# Nanobody edits against a DUF4430 domain-containing protein

Target, a DUF4430 domain-containing protein from Entelegynae: MRVQYSLNIGDEKDIVHTIFLRVPGNITVFEVMQLAQDADAKYKFQGKKMREQLLIYDIAGITNDFEDGKFWLLYVGKDAESMRYTNESPDKIALQDGTHIVMWYKKAHI

Starting nanobody, numbered sequentially like the target: QVQLQESGGGLVQAGGSLRLSCAKSGRDSSIAVMGWFRQAPGKEREFVAAILWGQDFTNYADSVKGRFTILRDKGMNTAYLQMNSLEPEDTAVYYCAAAEEVRLRRSEADFWGQGTQVTVSS

In silico complex, binder last:
Amino acid sequence: MRVQYSLNIGDEKDIVHTIFLRVPGNITVFEVMQLAQDADAKYKFQGKKMREQLLIYDIAGITNDFEDGKFWLLYVGKDAESMRYTNESPDKIALQDGTHIVMWYKKAHI
Amino acid sequence: QVQLQESGGGLVQAGGSLRLSCAKSGRDSSIAVMGWFRQAPGKEREFVAAILWGQDFTNYADSVKGRFTILRDKGMNTAYLQMNSLEPEDTAVYYCAAAEEVRLRRSEADFWGQGTQVTVSS
């Protein structure tokens, strides 16, 4: 199964990193993130269990900023035009061949 | 398609409390932000409160800080607005709003409820 995993950093995608992986079937977004960090330290992340969700709060040394309202936000899609935000826990999101995964560090303008 | 249904509006005396509910139905994974706006007669619709769905980061209009609290249920289907220490100036139609993007502005909300009337008497 082929997946694409990108880190987008900044509201205007000031920095973008992309890794392409061949992964086993029956794998979640969380497991792809683990495989990516094992392959390239740029994808190193930290998460914690909060209530019934796994929260990813740090990737590449960039930490969620509650004071400024900046967070690592998860987007999933079959291609660039179908990317959509999801609030599902990454360990519960199953993937299909060709899935695009984006973790996007950006300001929540609420 | 996401649909929003408000409830809990009504008549209350100044100093009282009221809780509004907004039930979300339809597709579950598409909403990033939920919030509340209000519109008093003769005024523009104004922001009241918003919550980033899942992260529980919140923001409030200055006029309601300390009196209003936005909450969500654990099932991620309902947002609440707890309104305490109500004043006559809080009288308005209250609208639930939601967005699929991680921002919520009056002109950029993707979904709106039909509104529920809140009336605060002296």

All structures and binding effects here are computed predictions, not measurements.

## Step 1

Q: The binder's S29 in CDR1 grazes target Y85, T86 and N87, and its Q55 in CDR2 rests on target F71. Should S to T at position 29 and Q to W at position 55 go into affinity maturation?

A: Yes; they are predicted to boost binding, and both are kept. T29 forms backbone hydrogen bonds with target N87, while W55 spreads across target K48, M50, L55, I56, Y57, F66 and F71. A large aromatic ring plausibly suits this mostly hydrophobic patch, though either edit could contribute.

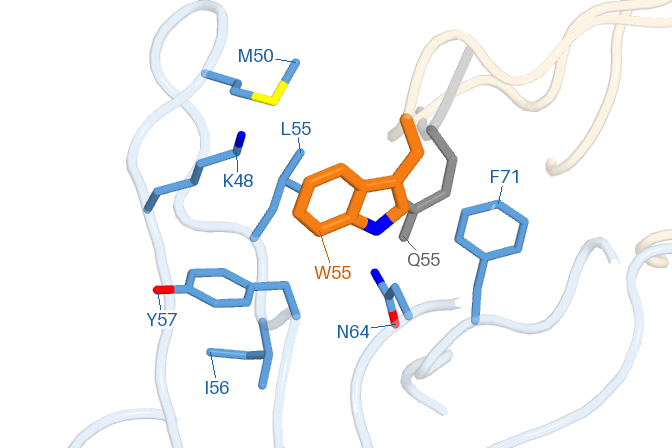
Q to W at position 55 near target L55, Y57 and F71, with the old side chain gray, the new one orange and target residues blue. Only one of the repeated predictions is pictured each time, with dashes for its possible hydrogen bonds; the discussion ignores those that don't recur across predictions.

## Step 2

Q: Binder T29 hydrogen-bonds to target N87, and R105 in CDR3 lies against target I110. How do T to I at position 29 and R to Y at position 105 alter the interaction?

A: The predicted interaction is diminished, so both are dropped. Y105 reaches target H109 and I110, but I29 has no lasting contact. Losing the N87 bonds may be the cost, although binder S30 picks up bonds to that loop.

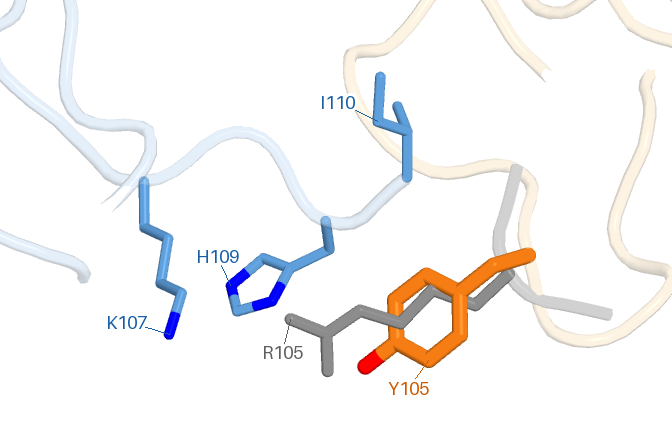
R to Y at position 105, beside target K107, H109 and I110.

## Step 3

Q: Binder A32 sits against target Y85. V102 in CDR3 contacts target L73 and A108 and pairs its backbone with H109. Do A to N at position 32 and V to I at position 102 weaken predicted binding?

A: Yes, greatly, and neither is kept. No reliable bound structure emerges. Both edits add bulk where space may be tight, but their effects cannot be separated.

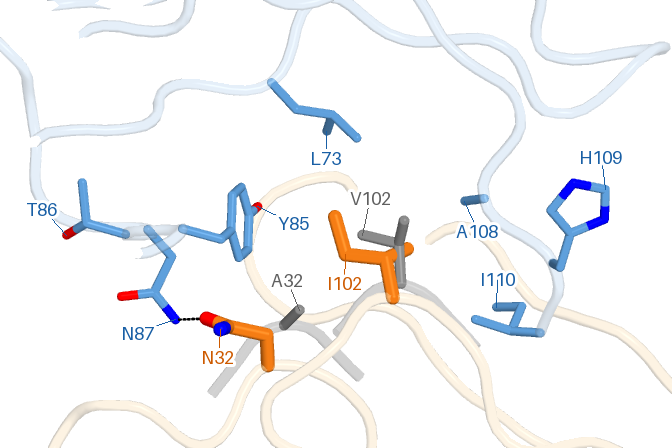
V to I at position 102 and A to N at position 32, with target L73, Y85 and A108.

## Step 4

Q: With binder T29 still bonded to target N87 and R105 against target I110, would T to N at position 29 and R to H at position 105 be a gain or a loss?

A: A predicted loss, so both are discarded. N29 keeps a backbone bond to target N87 and adds a hydrogen bond to E88, while H105 falls out of steady contact. That loss may matter, but neither edit is tested alone.

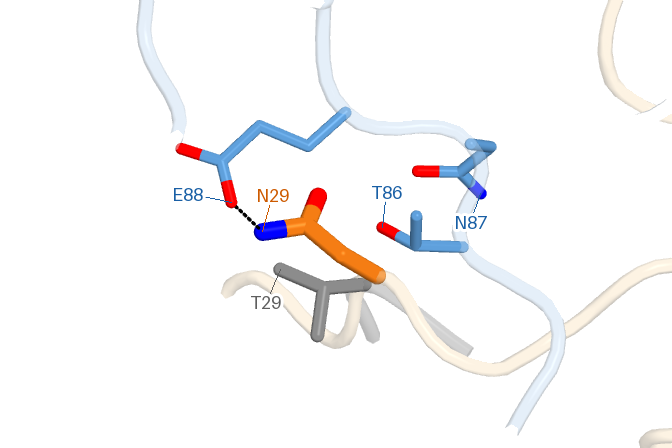
T to N at position 29, beside target T86, N87 and E88.

## Step 5

Q: Binder R103 in CDR3 leans on target H109. Would R to V at position 103 make a stronger or a weaker candidate?

A: Neither; predicted binding is about equivalent, and the edit is not adopted here. V103 also leans on target H109, suggesting that this contact needs no positive charge.

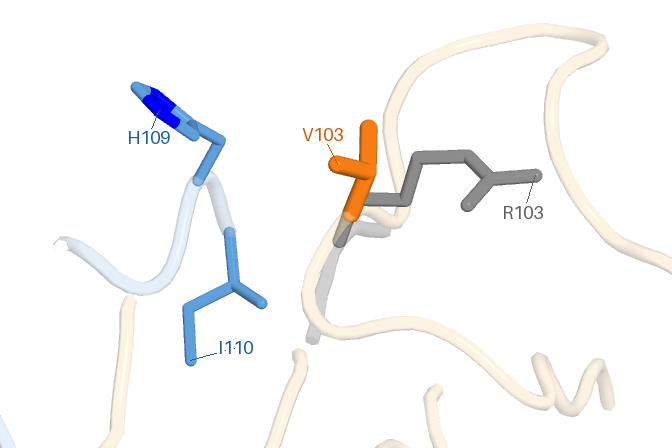
R to V at position 103, beside target H109 and I110.

## Step 6

Q: Binder T29 bonds to target N87, and R103 contacts target H109. Should T to S at position 29 and R to K at position 103 go forward?

A: No; they are predicted to undermine binding. Both new residues only brush the target, and binder D56 loses a salt bridge to target R51. Threonine's extra methyl group may help position CDR1 for its backbone bonds, though the lysine could share the blame.

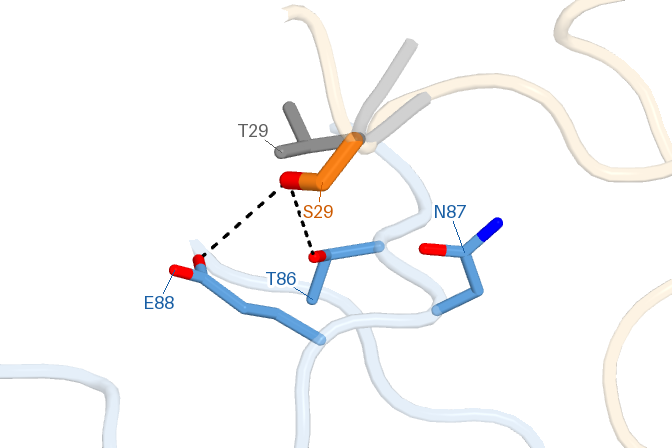
T to S at position 29, beside target T86, N87 and E88.

## Step 7

Q: Binder V102 nestles against target L73 and A108, its backbone paired with H109. How does V to Q at position 102 alter the interaction?

A: The predicted interaction is sharply diminished, and valine stays. Q102 retains those contacts, and although binder D56 loses its salt bridge to target R51, the contacts do not readily explain so large a drop. A long polar side chain may fit poorly in a site suited to a compact one.

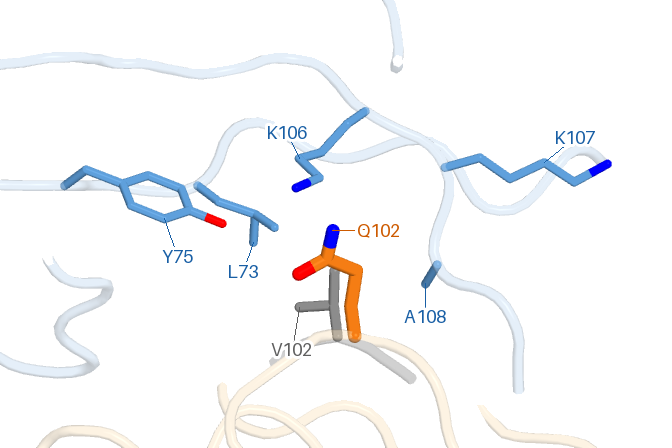
V to Q at position 102, among target L73, Y75, K106 and A108.

## Step 8

Q: Binder W55 covers the hydrophobic patch around target F71, and N59 in CDR2 touches target I110 and hydrogen-bonds to its backbone. Do W to E at position 55 and N to A at position 59 weaken predicted binding?

A: Yes, severely, and both are rejected. The model finds no dependable binding arrangement. Glutamate would bring charge to a greasy surface, and alanine cannot make the side-chain hydrogen bond; either could be responsible.

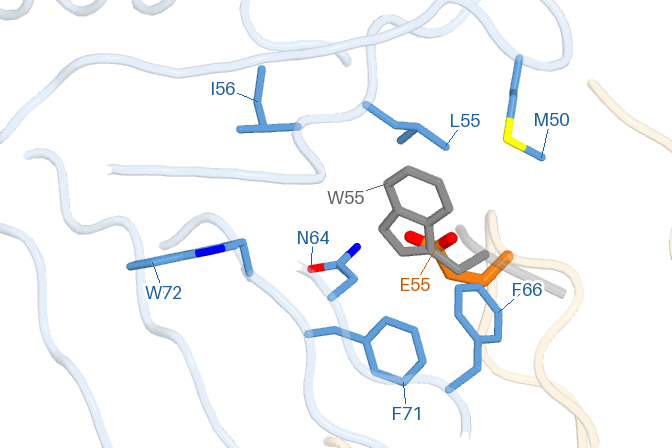
W to E at position 55, laid onto the earlier design's pose near target L55, F66 and F71.

## Step 9

Q: Binder G54 in CDR2 makes only glancing contact with target M50 and L55. Would G to L at position 54 be a gain or a loss?

A: A predicted gain, and it joins the best design so far. L54 packs against target N87, and binder F57 gains contact with target A108. Leucine probably fills space that glycine leaves empty.

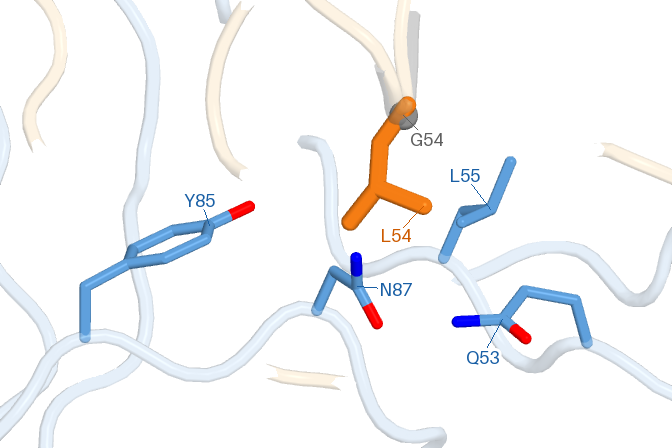
G to L at position 54, near target Q53, L55, Y85 and N87.

## Step 10

Q: Binder W53 in CDR2 now just skims target N87, and R103 rests on target H109. Would W to L at position 53 with R to V at position 103 make a stronger or a weaker candidate?

A: Stronger, by prediction, and both are carried forward. The new residues touch the same partners, but hydrogen bonds appear from binder T29 to target T86 and from binder W55 to the backbone of target W72. The smaller L53 may let its neighbors settle. V103 alone was neutral in step 5, but in a different background, so the credit remains uncertain.

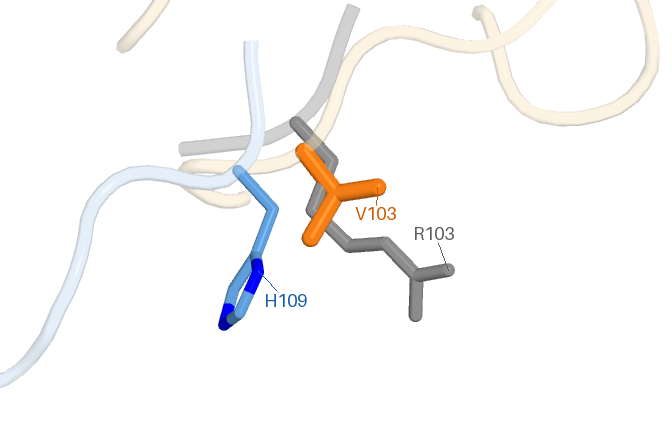
R to V at position 103, beside target H109.

## Step 11

Q: Binder V33 in CDR1 presses on target I110, which I51 in CDR2 hardly reaches. Should V to W at position 33 and I to S at position 51 go into affinity maturation?

A: No; they are predicted to undermine binding badly, leaving no trustworthy complex. Tryptophan may crowd target I110, or serine may loosen the nanobody's own packing.

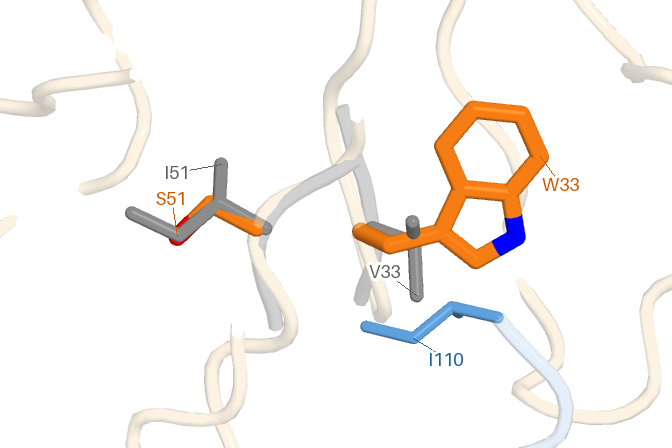
V to W at position 33 and I to S at position 51, laid onto the earlier design's pose near target I110.

## Step 12

Q: Binder S30 in CDR1 grazes target Y85, while F57 in CDR2 spans target F66, G69, F71, A108 and I110. How do S to G at position 30 and F to T at position 57 alter the interaction?

A: The predicted interaction is diminished, and both are dropped. G30 still grazes target Y85, but T57 reaches only F71. Threonine is probably too small to cover this surface, though glycine may also contribute.

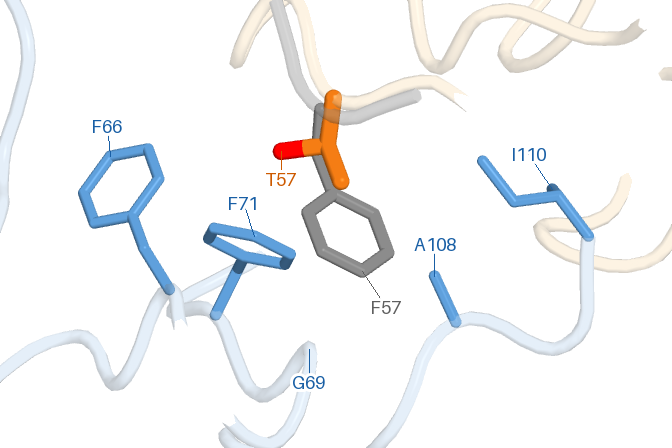
F to T at position 57, with target F66, G69, F71, A108 and I110.

## Step 13

Q: Binder S30 again lies lightly on target Y85, and F57 bridges target F66, F71 and I110. Do S to E at position 30 and F to R at position 57 weaken predicted binding?

A: Yes, by a wide margin, so neither stays. E30 engages target T86 and N87, but binder T29 loses its bonds there. R57 keeps target G69, F71 and I110 while losing F66 and A108. A disturbed CDR1 and a charge among hydrophobic residues are both plausible causes.

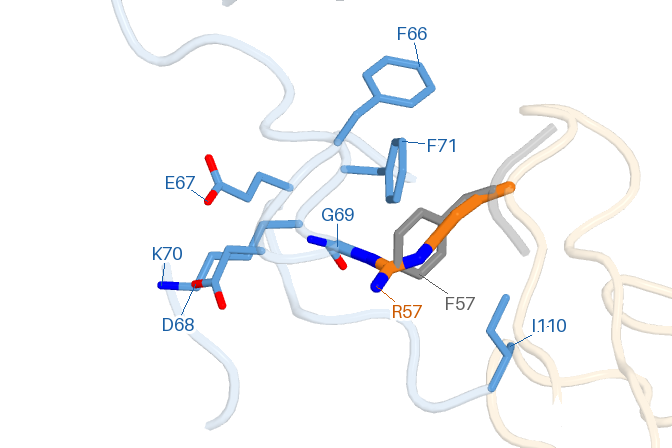
F to R at position 57, near target F66, G69, F71 and I110.

## Step 14

Q: Binder F57 covers the surface from target F66 to I110, and V102 touches target L73, K106 and A108. Would F to Y at position 57 and V to T at position 102 be a gain or a loss?

A: Neither, as predicted binding is about the same, and the best design so far stands. Y57 preserves all the ring's contacts. T102 loses target L73 and K106 but keeps A108 and the backbone pairing with H109. Similar shapes probably explain the tolerance.

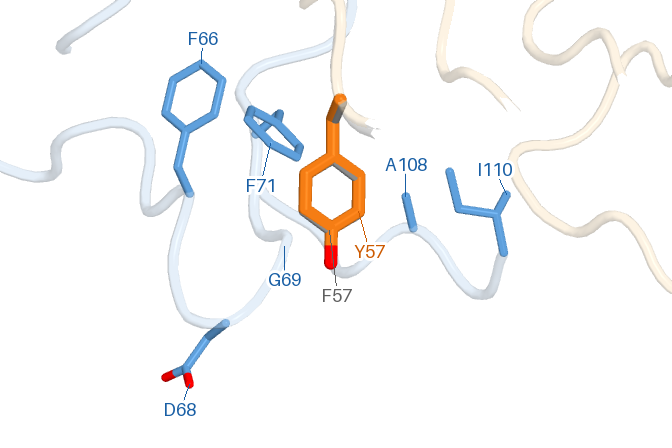
F to Y at position 57, with target F66, G69, F71, A108 and I110.

## Step 15

Q: Binder A50 in CDR2 abuts target I110, and L53 brushes target N87. Would A to V at position 50 with L to T at position 53 make a stronger or a weaker candidate?

A: Much weaker, by prediction, and both are discarded. No convincing bound structure forms. Valine may leave too little room for target I110, though threonine could instead distort CDR2.

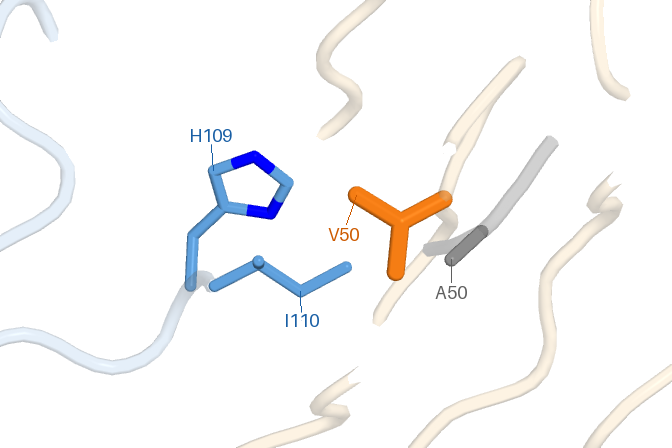
A to V at position 50, near target H109 and I110.

## Step 16

Q: Binder E101 in CDR3 forms a salt bridge with target K106. Should E to A at position 101 go forward?

A: No; it is predicted to undermine binding. A101 makes no persistent contact, and binder W55 loses its bond to target W72. The charge pair likely helps hold the interface together.

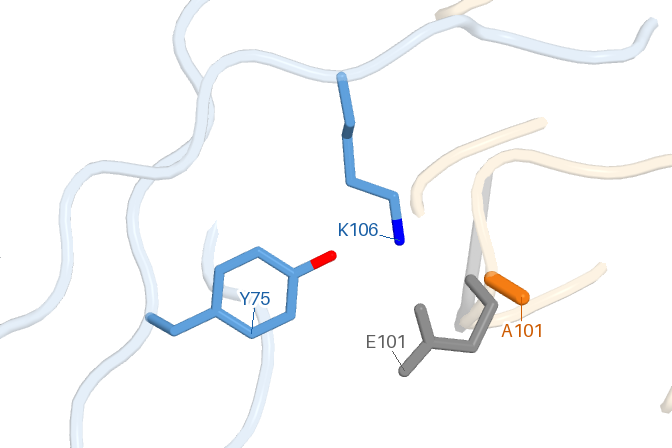
E to A at position 101, near target Y75 and K106.

## What the predictions favor

The best design overall comes from step 10 and is predicted to bind far better than the start, with a confidently modelled interface. It carries T29, L53, L54, W55 and V103.

Final nanobody: QVQLQESGGGLVQAGGSLRLSCAKSGRDTSIAVMGWFRQAPGKEREFVAAILLLWDFTNYADSVKGRFTILRDKGMNTAYLQMNSLEPEDTAVYYCAAAEEVVLRRSEADFWGQGTQVTVSS

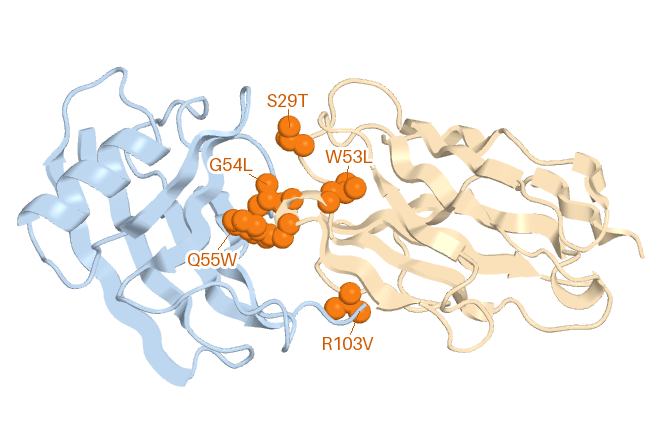
The final complex, with the target pale blue, the binder pale orange and side chains that differ from the start as orange spheres.

The predictions favor aromatic rings on the hydrophobic surface around target F66 and F71: tryptophan at binder position 55, and phenylalanine or tyrosine at 57. Leucine suits binder position 54, which finally rests on target Q53 and L55. Threonine is favored at 29, bonding to target T86 and N87.

In CDR3, they favor glutamate at 101 opposite target K106, and a compact residue at 102, ideally valine, with the backbone at 102 and 104 paired to target H109. Position 103 needs no charge. Binder V33, A50 and N59 gather around target I110.

Long polar glutamine at 102 is best avoided. Paired edits also warn, less conclusively, against charge at 55 or 57, a small residue at 57, losing the hydrogen bond at 59, and added bulk at 32, 33 or 50.